# Shaping a nanobody against an anti-sigma factor antagonist

Our target is an anti-sigma factor antagonist from Actinomycetes: MKQLQQRTTYVQSIPVVSLSGEIDMMSSAPVTSNLAALLDRKPPALVVDLREVRFFGSGGIRTLVETQNTADELGVRFGVVSDSRIVLRPLQMTAVDQLLLIFGSVDNAVTALANTR

Our starting binder is this nanobody: EVQLVESGGGLVQPGGSLTLSCAASGFTFSDRSMAWYRQAPGKKRELVAGINIAGIARYADSVKGRFTISRDNAKNSVYLQMNSLRAEDTAVYYCAASPTSVFRPDRMDYWGQGTLVTVSS

Co-folded model of the target and the binder:
């Protein structure tokens, strides 16, 4: 999994997982596991930042959908950050972009998700 | 202070065309998804078209192929080109902004005052 990197930081006590590189069927499982582990701690919200992702395939879509489903089950708000067509076009083509809260920046995501508590 | 100001509405014959404009101020325009909604008398407000921050458009089935949404981030403006207008397109048209990619009315945090489009022979 050397093509995908994950980094977790915290903004206003919200974990922000920044991904860089390529997310596909082969690289997505570690991401899904990390996000699920963070959700199990029941944080105020969870944010995934995809702005540095250079490839976003069906594995990435699956990861986001599964993470949203888990977040719903646990009562945790989940947000996605992307401003690029690399991520937004595949999500639009599958209509998954209407099932997720997708923001243009981490600041916008954190502001929106923190204010709804 | 946030403002969304629609313009370009009016009376037009069936088969005609109109261009609606929405000028935005008071927020970072490029960080928001923009949408056009419409509401006819006695009906619920409905999505007409949306355009996300990457410029990817989405349309209601009833307007596909006839309407085109576009945005100009340098002018803080969103547009709706309406062609082949029909009587059922008669409605008040609203510009709306969302911090997310979701085009549901409850996810819009800013709304314009609306501009009337009347399609009548």
């Amino acid at each position: 999994m050397k093509q995908l990197q994950q980094r977790t930081t915290y903004v206003q006590s919200i974990p922000v997982v920044s991904l860089s590189g390529e997310i596909d069927m082969m690289s997505s499982a570690p991401v899904t596991s990390n996000l699920a582990a963070l959700l199990d701690r029941k944080p105020p919200a969870l944010v995934v930042d995809l702005r540095e992702v250079r490839f976003f395939g069906s594995g990435g879509i699956r990861t986001l959908v599964e993470t949203q489903n888990t977040a719903d089950e646990l009562g945790v708000r989940f947000g996605v950050v992307s401003d690029s067509r690399i991520v937004l076009r595949p999500l639009q083509m599958t209509a998954v972009d209407q099932l997720l809260l997708i923001f243009g920046s981490v600041d916008n995501a954190v502001t929106a998700l923190a204010n709804t508590r | 202070e946030v403002q969304l100001v629609e313009s370009g509405g009016g009376l037009v014959q069936p088969g005609g065309s109109l261009t609606l404009s929405c000028a935005a101020s008071g927020f970072t325009f490029s960080d928001r998804s923009m949408a056009w909604y419409r509401q006819a008398p006695g009906k619920k407000r409905e999505l007409v078209a949306g355009i996300n921050i990457a410029g990817i458009a989405r349309y209601a089935d009833s307007v596909k192929g006839r309407f085109t949404i576009s945005r100009d981030n340098a002018k803080n403006s969103v547009y709706l080109q309406m062609n082949s207008l029909r009587a059922e397109d008669t409605a008040v048209y609203y510009c709306a902004a969302s911090p997310t990619s979701v085009f549901r009315p409850d996810r819009m945090d800013y709304w314009g005052q609306g501009t009337l489009v009347t399609v009548s022979s």

Let's look at the site, numbering each chain sequentially rather than by an antibody convention. The nanobody's CDR2 loop lies against a helix bearing target Arg85, Leu88, Arg89 and Gln92, and binder Arg58 forms a salt bridge with target Asp97. Next door, CDR3 runs along the target from Asp97 to Phe103, mixing hydrogen bonds with hydrophobic packing.

Every structure and outcome here comes from prediction, and no affinity has been measured. We compare each new design with the best so far, which I'll call the working design.

## 1. Positions 55 and 100

We begin with leucine in place of Gly55 and alanine in place of Thr100, and computed binding goes down sharply. Gly55 only grazes target Arg85, while Thr100 rests against target Leu101 and Phe103. After the swaps, the nanobody cannot be placed reliably. Added bulk in CDR2 or lost packing in CDR3 could be responsible, and we keep neither swap.

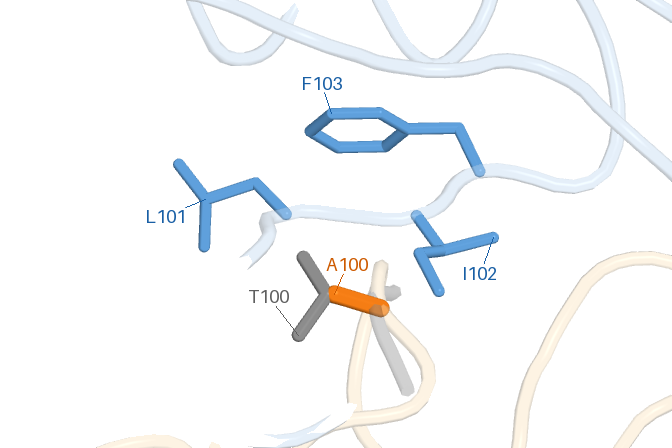
Alanine in place of Thr100, with the old side chain gray, the new one orange, and target Leu101, Ile102 and Phe103 blue. In every panel, a dashed line is a polar contact in that particular model; a bond that most other predictions lack is treated as absent in the text.

## 2. Position 101

Phenylalanine in place of Ser101 is predicted to impair binding. This CDR3 serine hydrogen-bonds to the backbone of target Asp97, while its own backbone bonds to target Gln98 and Ile102. Phenylalanine gives no dependable complex, plausibly because it removes the hydroxyl and brings a large ring where the chains run close. Serine stays.

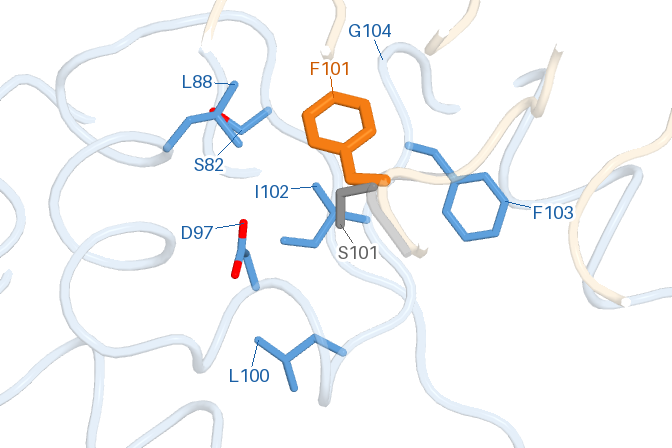
Phenylalanine in place of Ser101, among target residues including Leu88, Asp97 and Ile102.

## 3. Position 100

With isoleucine in place of Thr100, computed binding goes down. You might expect a greasier side chain to suit threonine's neighbours, target Leu101 and Phe103, yet the binding arrangement becomes uncertain. The packing contacts don't explain this, and we keep threonine.

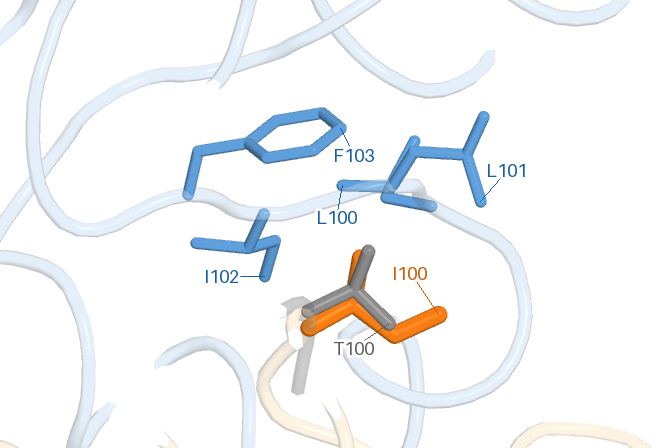
Isoleucine in place of Thr100, beside target Leu100, Leu101, Ile102 and Phe103.

## 4. Position 108

Next comes glutamate in place of Met108, which lowers computed binding. This CDR3 methionine has no consistent contact with the target, and the new design has no trustworthy placement. Perhaps a charge here disturbs the loop's own fold. We leave the methionine alone.

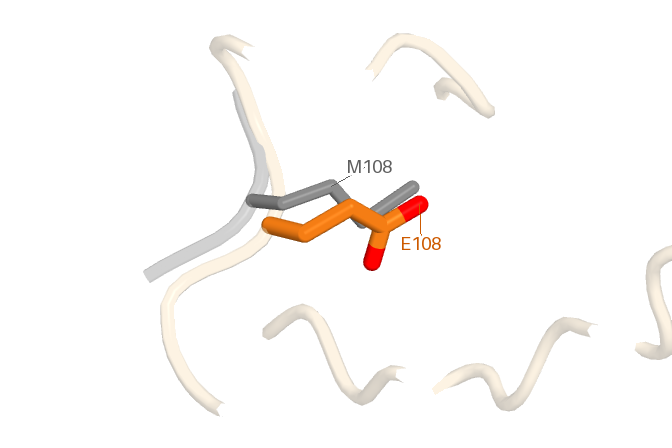
Glutamate in place of Met108, with no target residue near enough to draw.

## 5. Position 101

What about aspartate in place of Ser101? It is predicted to impair binding. Serine's hydroxyl can donate a hydrogen bond to the backbone of target Asp97, whereas a charged aspartate cannot, and it may also repel that acidic neighbour. With no clear complex to inspect, this remains an inference. Our working design is still the starting sequence.

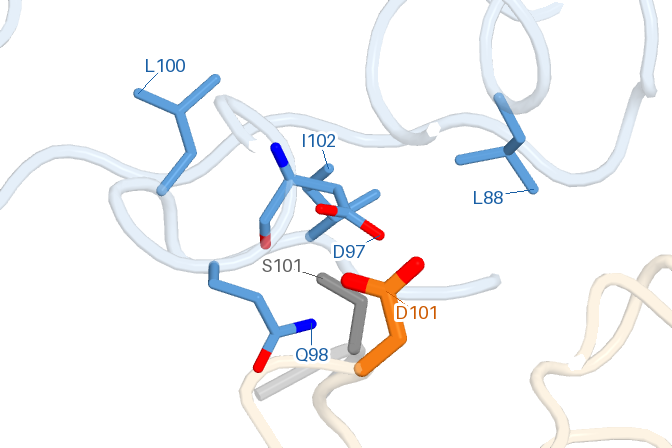
Aspartate in place of Ser101, overlaid on the earlier design's pose, with target Asp97, Gln98 and Ile102 among the residues shown.

## 6. Position 56

Put leucine in place of Ile56, and computed binding goes up. Isoleucine lies against target Arg85, Leu88, Arg89 and Gln92. Leucine keeps the packing against Arg85, Leu88 and Arg89, and the backbone of binder Ala57 gains a hydrogen bond to target Gln92.

Both side chains suit a surface made of leucine and the hydrocarbon stems of arginines. Leucine, though, branches farther from its backbone, which may let CDR2 settle more comfortably on the helix. We carry it forward.

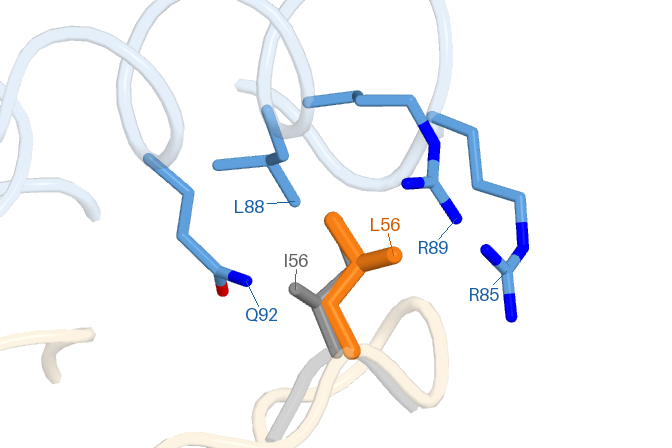
Leucine in place of Ile56, against target Arg85, Leu88, Arg89 and Gln92.

## 7. Position 32

Over in CDR1, tyrosine in place of Arg32 is predicted to improve binding. Neither residue holds a steady contact with the target, but binder Ser101 gains a hydrogen bond to the backbone of target Leu100. The effect therefore looks indirect, with the ring possibly supporting the binding loops. Tyr32 joins the working design.

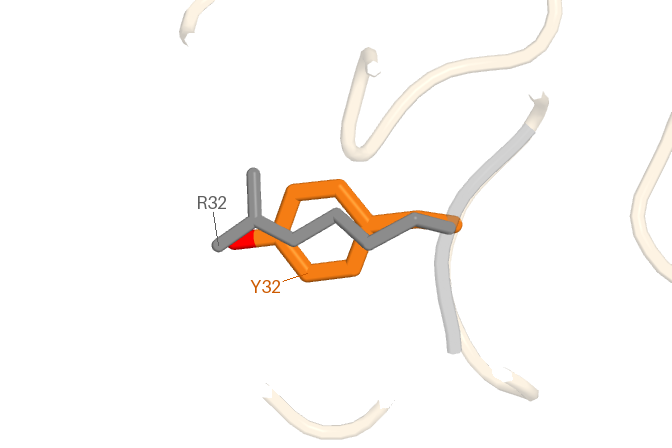
Tyrosine in place of Arg32, with no target residue within drawing range.

## 8. Position 55

Aspartate in place of Gly55 leaves computed binding about the same. In the working design, this glycine's backbone hydrogen-bonds to target Arg85, and aspartate simply preserves that bond. No salt bridge appears, so having an opposite charge nearby is evidently not enough. We stay with glycine.

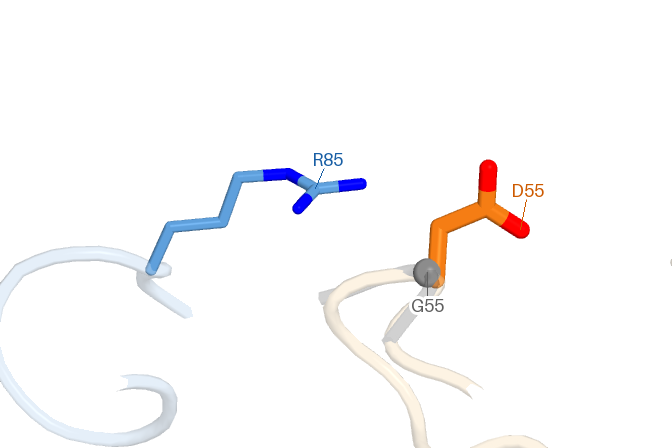
Aspartate in place of Gly55, next to target Arg85.

## 9. Position 56

Now we put isoleucine back in place of Leu56, and computed binding falls. In this comparison both side chains touch target Arg85, Leu88, Arg89 and Gln92, but with isoleucine the bond from binder Ala57 to target Gln92 disappears. That bond comes and goes with leucine, supporting the idea that side-chain shape positions the neighbouring backbone. Leucine stays.

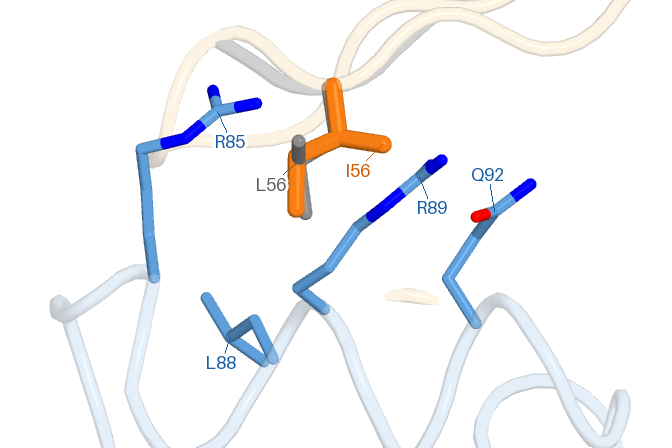
Isoleucine in place of Leu56, facing target Arg85, Leu88, Arg89 and Gln92.

## 10. Positions 53 and 102

This design has valine in place of Ile53 and isoleucine in place of Val102, and together they raise computed binding. The smaller Val53 still meets target Asp83 and adds target Gly104, while binder Ala54 now reaches target Ser84. Binder Ile102 leans on target Gln98, as valine does.

There are losses too: binder Thr100 and Arg107 let go of target Leu101, and binder Ser101 loses its bond to target Leu100. A closer CDR2 fit may outweigh these, but we can't credit either swap alone. Both go forward.

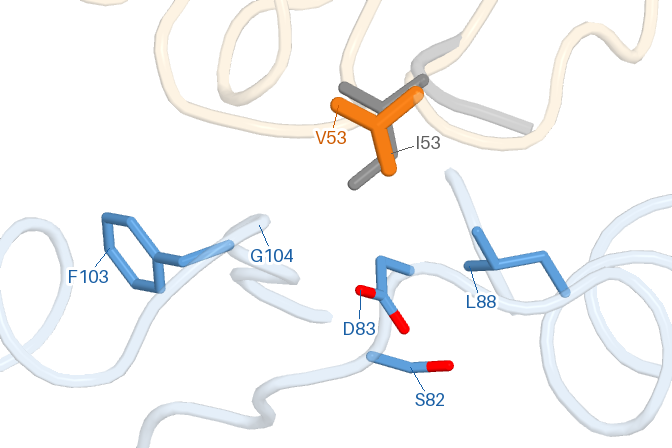
Valine in place of Ile53, near target residues including Asp83 and Gly104.

## 11. Position 101

Arginine in place of Ser101 is predicted to impair binding severely. Serine ties CDR3 to target Asp97, Gln98 and Ile102, whereas arginine yields no convincing complex. Aromatic, acidic and basic replacements have now all lost ground, suggesting that this spot needs serine's small size, its hydroxyl, or both. We keep it.

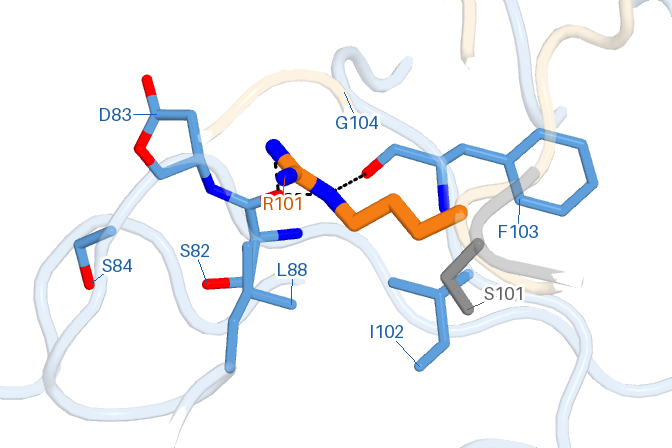
Arginine in place of Ser101, with surrounding target residues including Ser82, Asp83, Leu88 and Ile102.

## 12. Position 32

With alanine in place of Tyr32, computed binding drops steeply. Tyrosine only brushes target Asn108, and alanine makes no lasting contact, but look at what happens elsewhere. Binder Ala54 leaves target Leu88. Binder Ser101 trades its bonds to target Asp97 and Gln98 for a bond to the backbone of target Ser82 and packing against target Phe103, and binder Ile102 picks up target Asp97.

The interface seems to shift, consistent with the ring bracing the loops. Tyrosine remains.

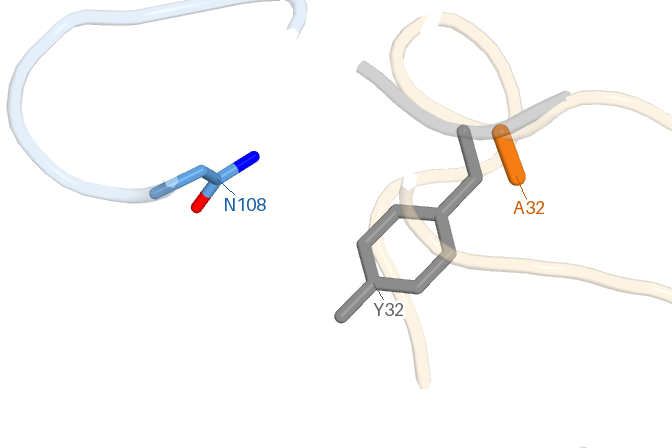
Alanine in place of Tyr32, shown with target Asn108.

## 13. Positions 54 and 58

Here we pair arginine in place of Ala54 with glutamine in place of Arg58, and computed binding goes far down. Ala54 nestles against target Ser84, Arg85 and Leu88, while Arg58 pairs its charge with target Asp97 and touches target Gln98.

The new design cannot be positioned with confidence. Crowding and repulsion near target Arg85 could explain that, as could removing the salt bridge. We take neither swap.

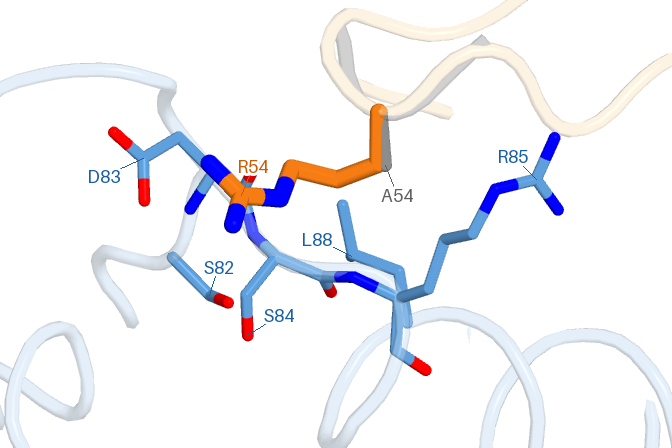
Arginine in place of Ala54, overlaid on the earlier design's pose, near target residues including Ser84, Arg85 and Leu88.

## 14. Position 54

Glutamate in place of Ala54 is predicted to impair binding greatly. An acid might seem a natural partner for target Arg85, but alanine's fit against target Ser84, Arg85 and Leu88 gives way to an uncertain arrangement. Limited room would account for both this result and the arginine design, although only this swap isolates the position. Alanine stays.

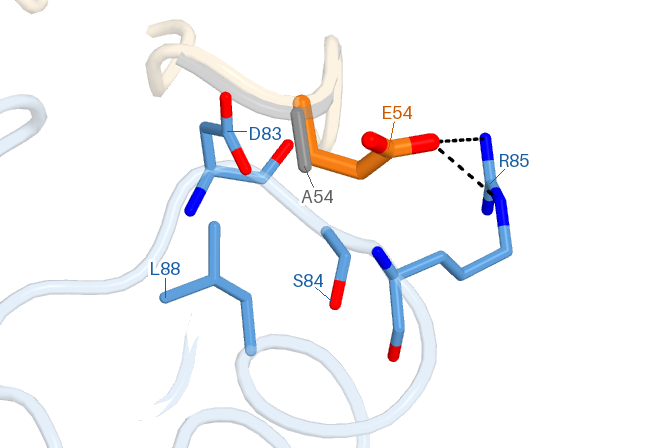
Glutamate in place of Ala54, beside target Asp83, Ser84, Arg85 and Leu88.

## 15. Position 99

Back in CDR3, alanine in place of Pro99 sends computed binding up. Proline only skims target Ile102, Phe103, Gly104 and Asn108, whereas alanine sits against the target's Phe103. Releasing proline's backbone constraint may let the loop bring a small hydrophobic group onto that residue. Ala99 enters the working design.

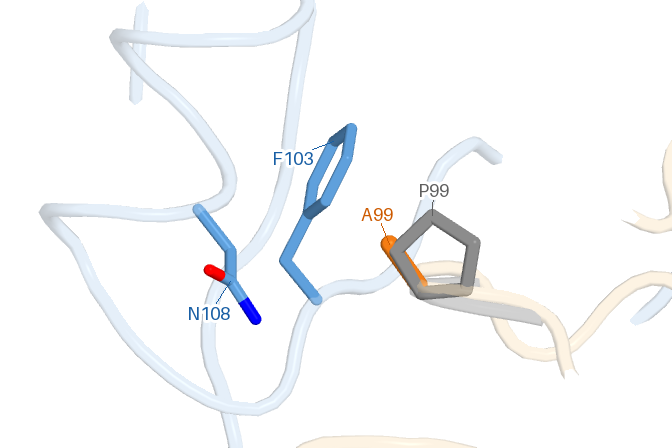
Alanine in place of Pro99, with target Phe103 and Asn108.

## 16. Positions 102 and 104

Take glutamate in place of the binder's Ile102, along with glycine in place of Arg104, and computed binding falls a long way. Binder residue 102 moves from target Gln98 to target Leu101, and glycine lacks arginine's faint touch on target Gln98.

The losses spread: binder Arg58 leaves target Gln98, binder Ala99 leaves target Phe103, and binder Ser101 loses its bond to target Asp97. A new negative charge near that aspartate, a floppier loop, or both could be the cause. We drop the pair.

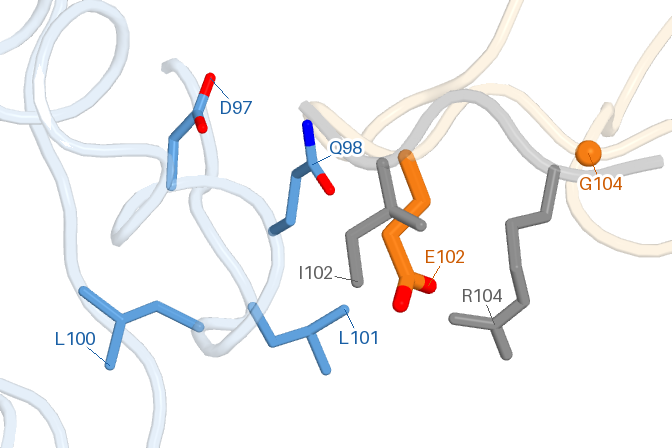
Glutamate in place of binder Ile102 and glycine in place of Arg104, with target Asp97, Gln98, Leu100 and Leu101.

## 17. Position 99

Valine in place of Ala99 makes little difference to computed binding. It keeps the contact with target Phe103 and extends to target Asn108, which also gains a hydrogen bond from binder Asp31. There seems to be room for valine, but extra contacts need not mean a better design. We retain alanine.

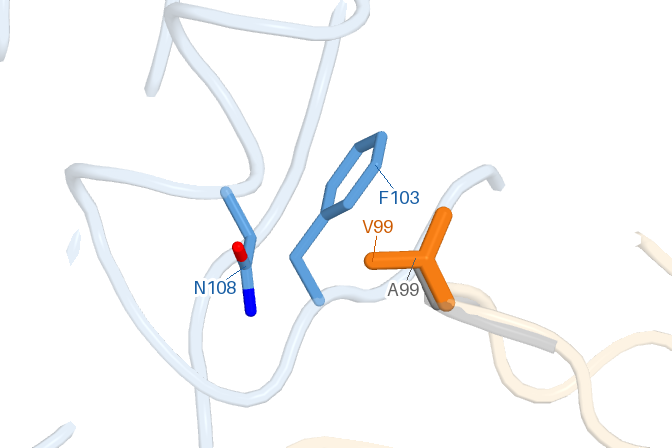
Valine in place of Ala99, alongside target Phe103 and Asn108.

## What this target wants

The best design overall carries Tyr32, Val53, Leu56, Ala99 and Ile102. Its predicted binding is far better than the start's, and its interface is modelled with confidence.

Here is its sequence: EVQLVESGGGLVQPGGSLTLSCAASGFTFSDYSMAWYRQAPGKKRELVAGINVAGLARYADSVKGRFTISRDNAKNSVYLQMNSLRAEDTAVYYCAASATSIFRPDRMDYWGQGTLVTVSS

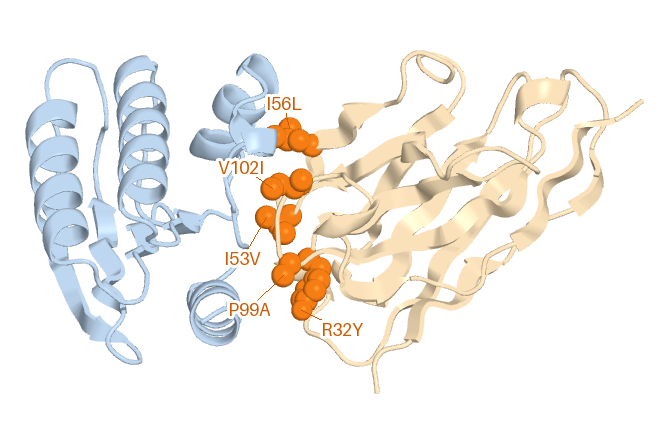
The whole final complex, with the target pale blue, the binder pale orange, and side chains that differ from the start as orange spheres.

In CDR2, the predictions favor carefully sized hydrophobic residues: a small alanine at 54 against target Ser84, Arg85 and Leu88, and leucine at 56 on the helix, with the backbone of binder Ala57 bonding to target Gln92. Binder Arg58 supplies the positive partner for target Asp97, though it is never changed alone.

In CDR3, they favor alanine or valine at 99 and threonine at 100 against target Phe103, with serine at 101 hydrogen-bonding to target Asp97, Gln98 and Ile102. The binder's Val53 and Ile102 are favored as a pair, and its Tyr32 and Met108 appear to help indirectly.

Finally, the predictions argue against bulky or charged side chains at binder positions 54 and 101, isoleucine at 56 or 100, and glutamate at 102 combined with glycine at 104. They also warn against treating a residue as dispensable just because it hardly meets the target.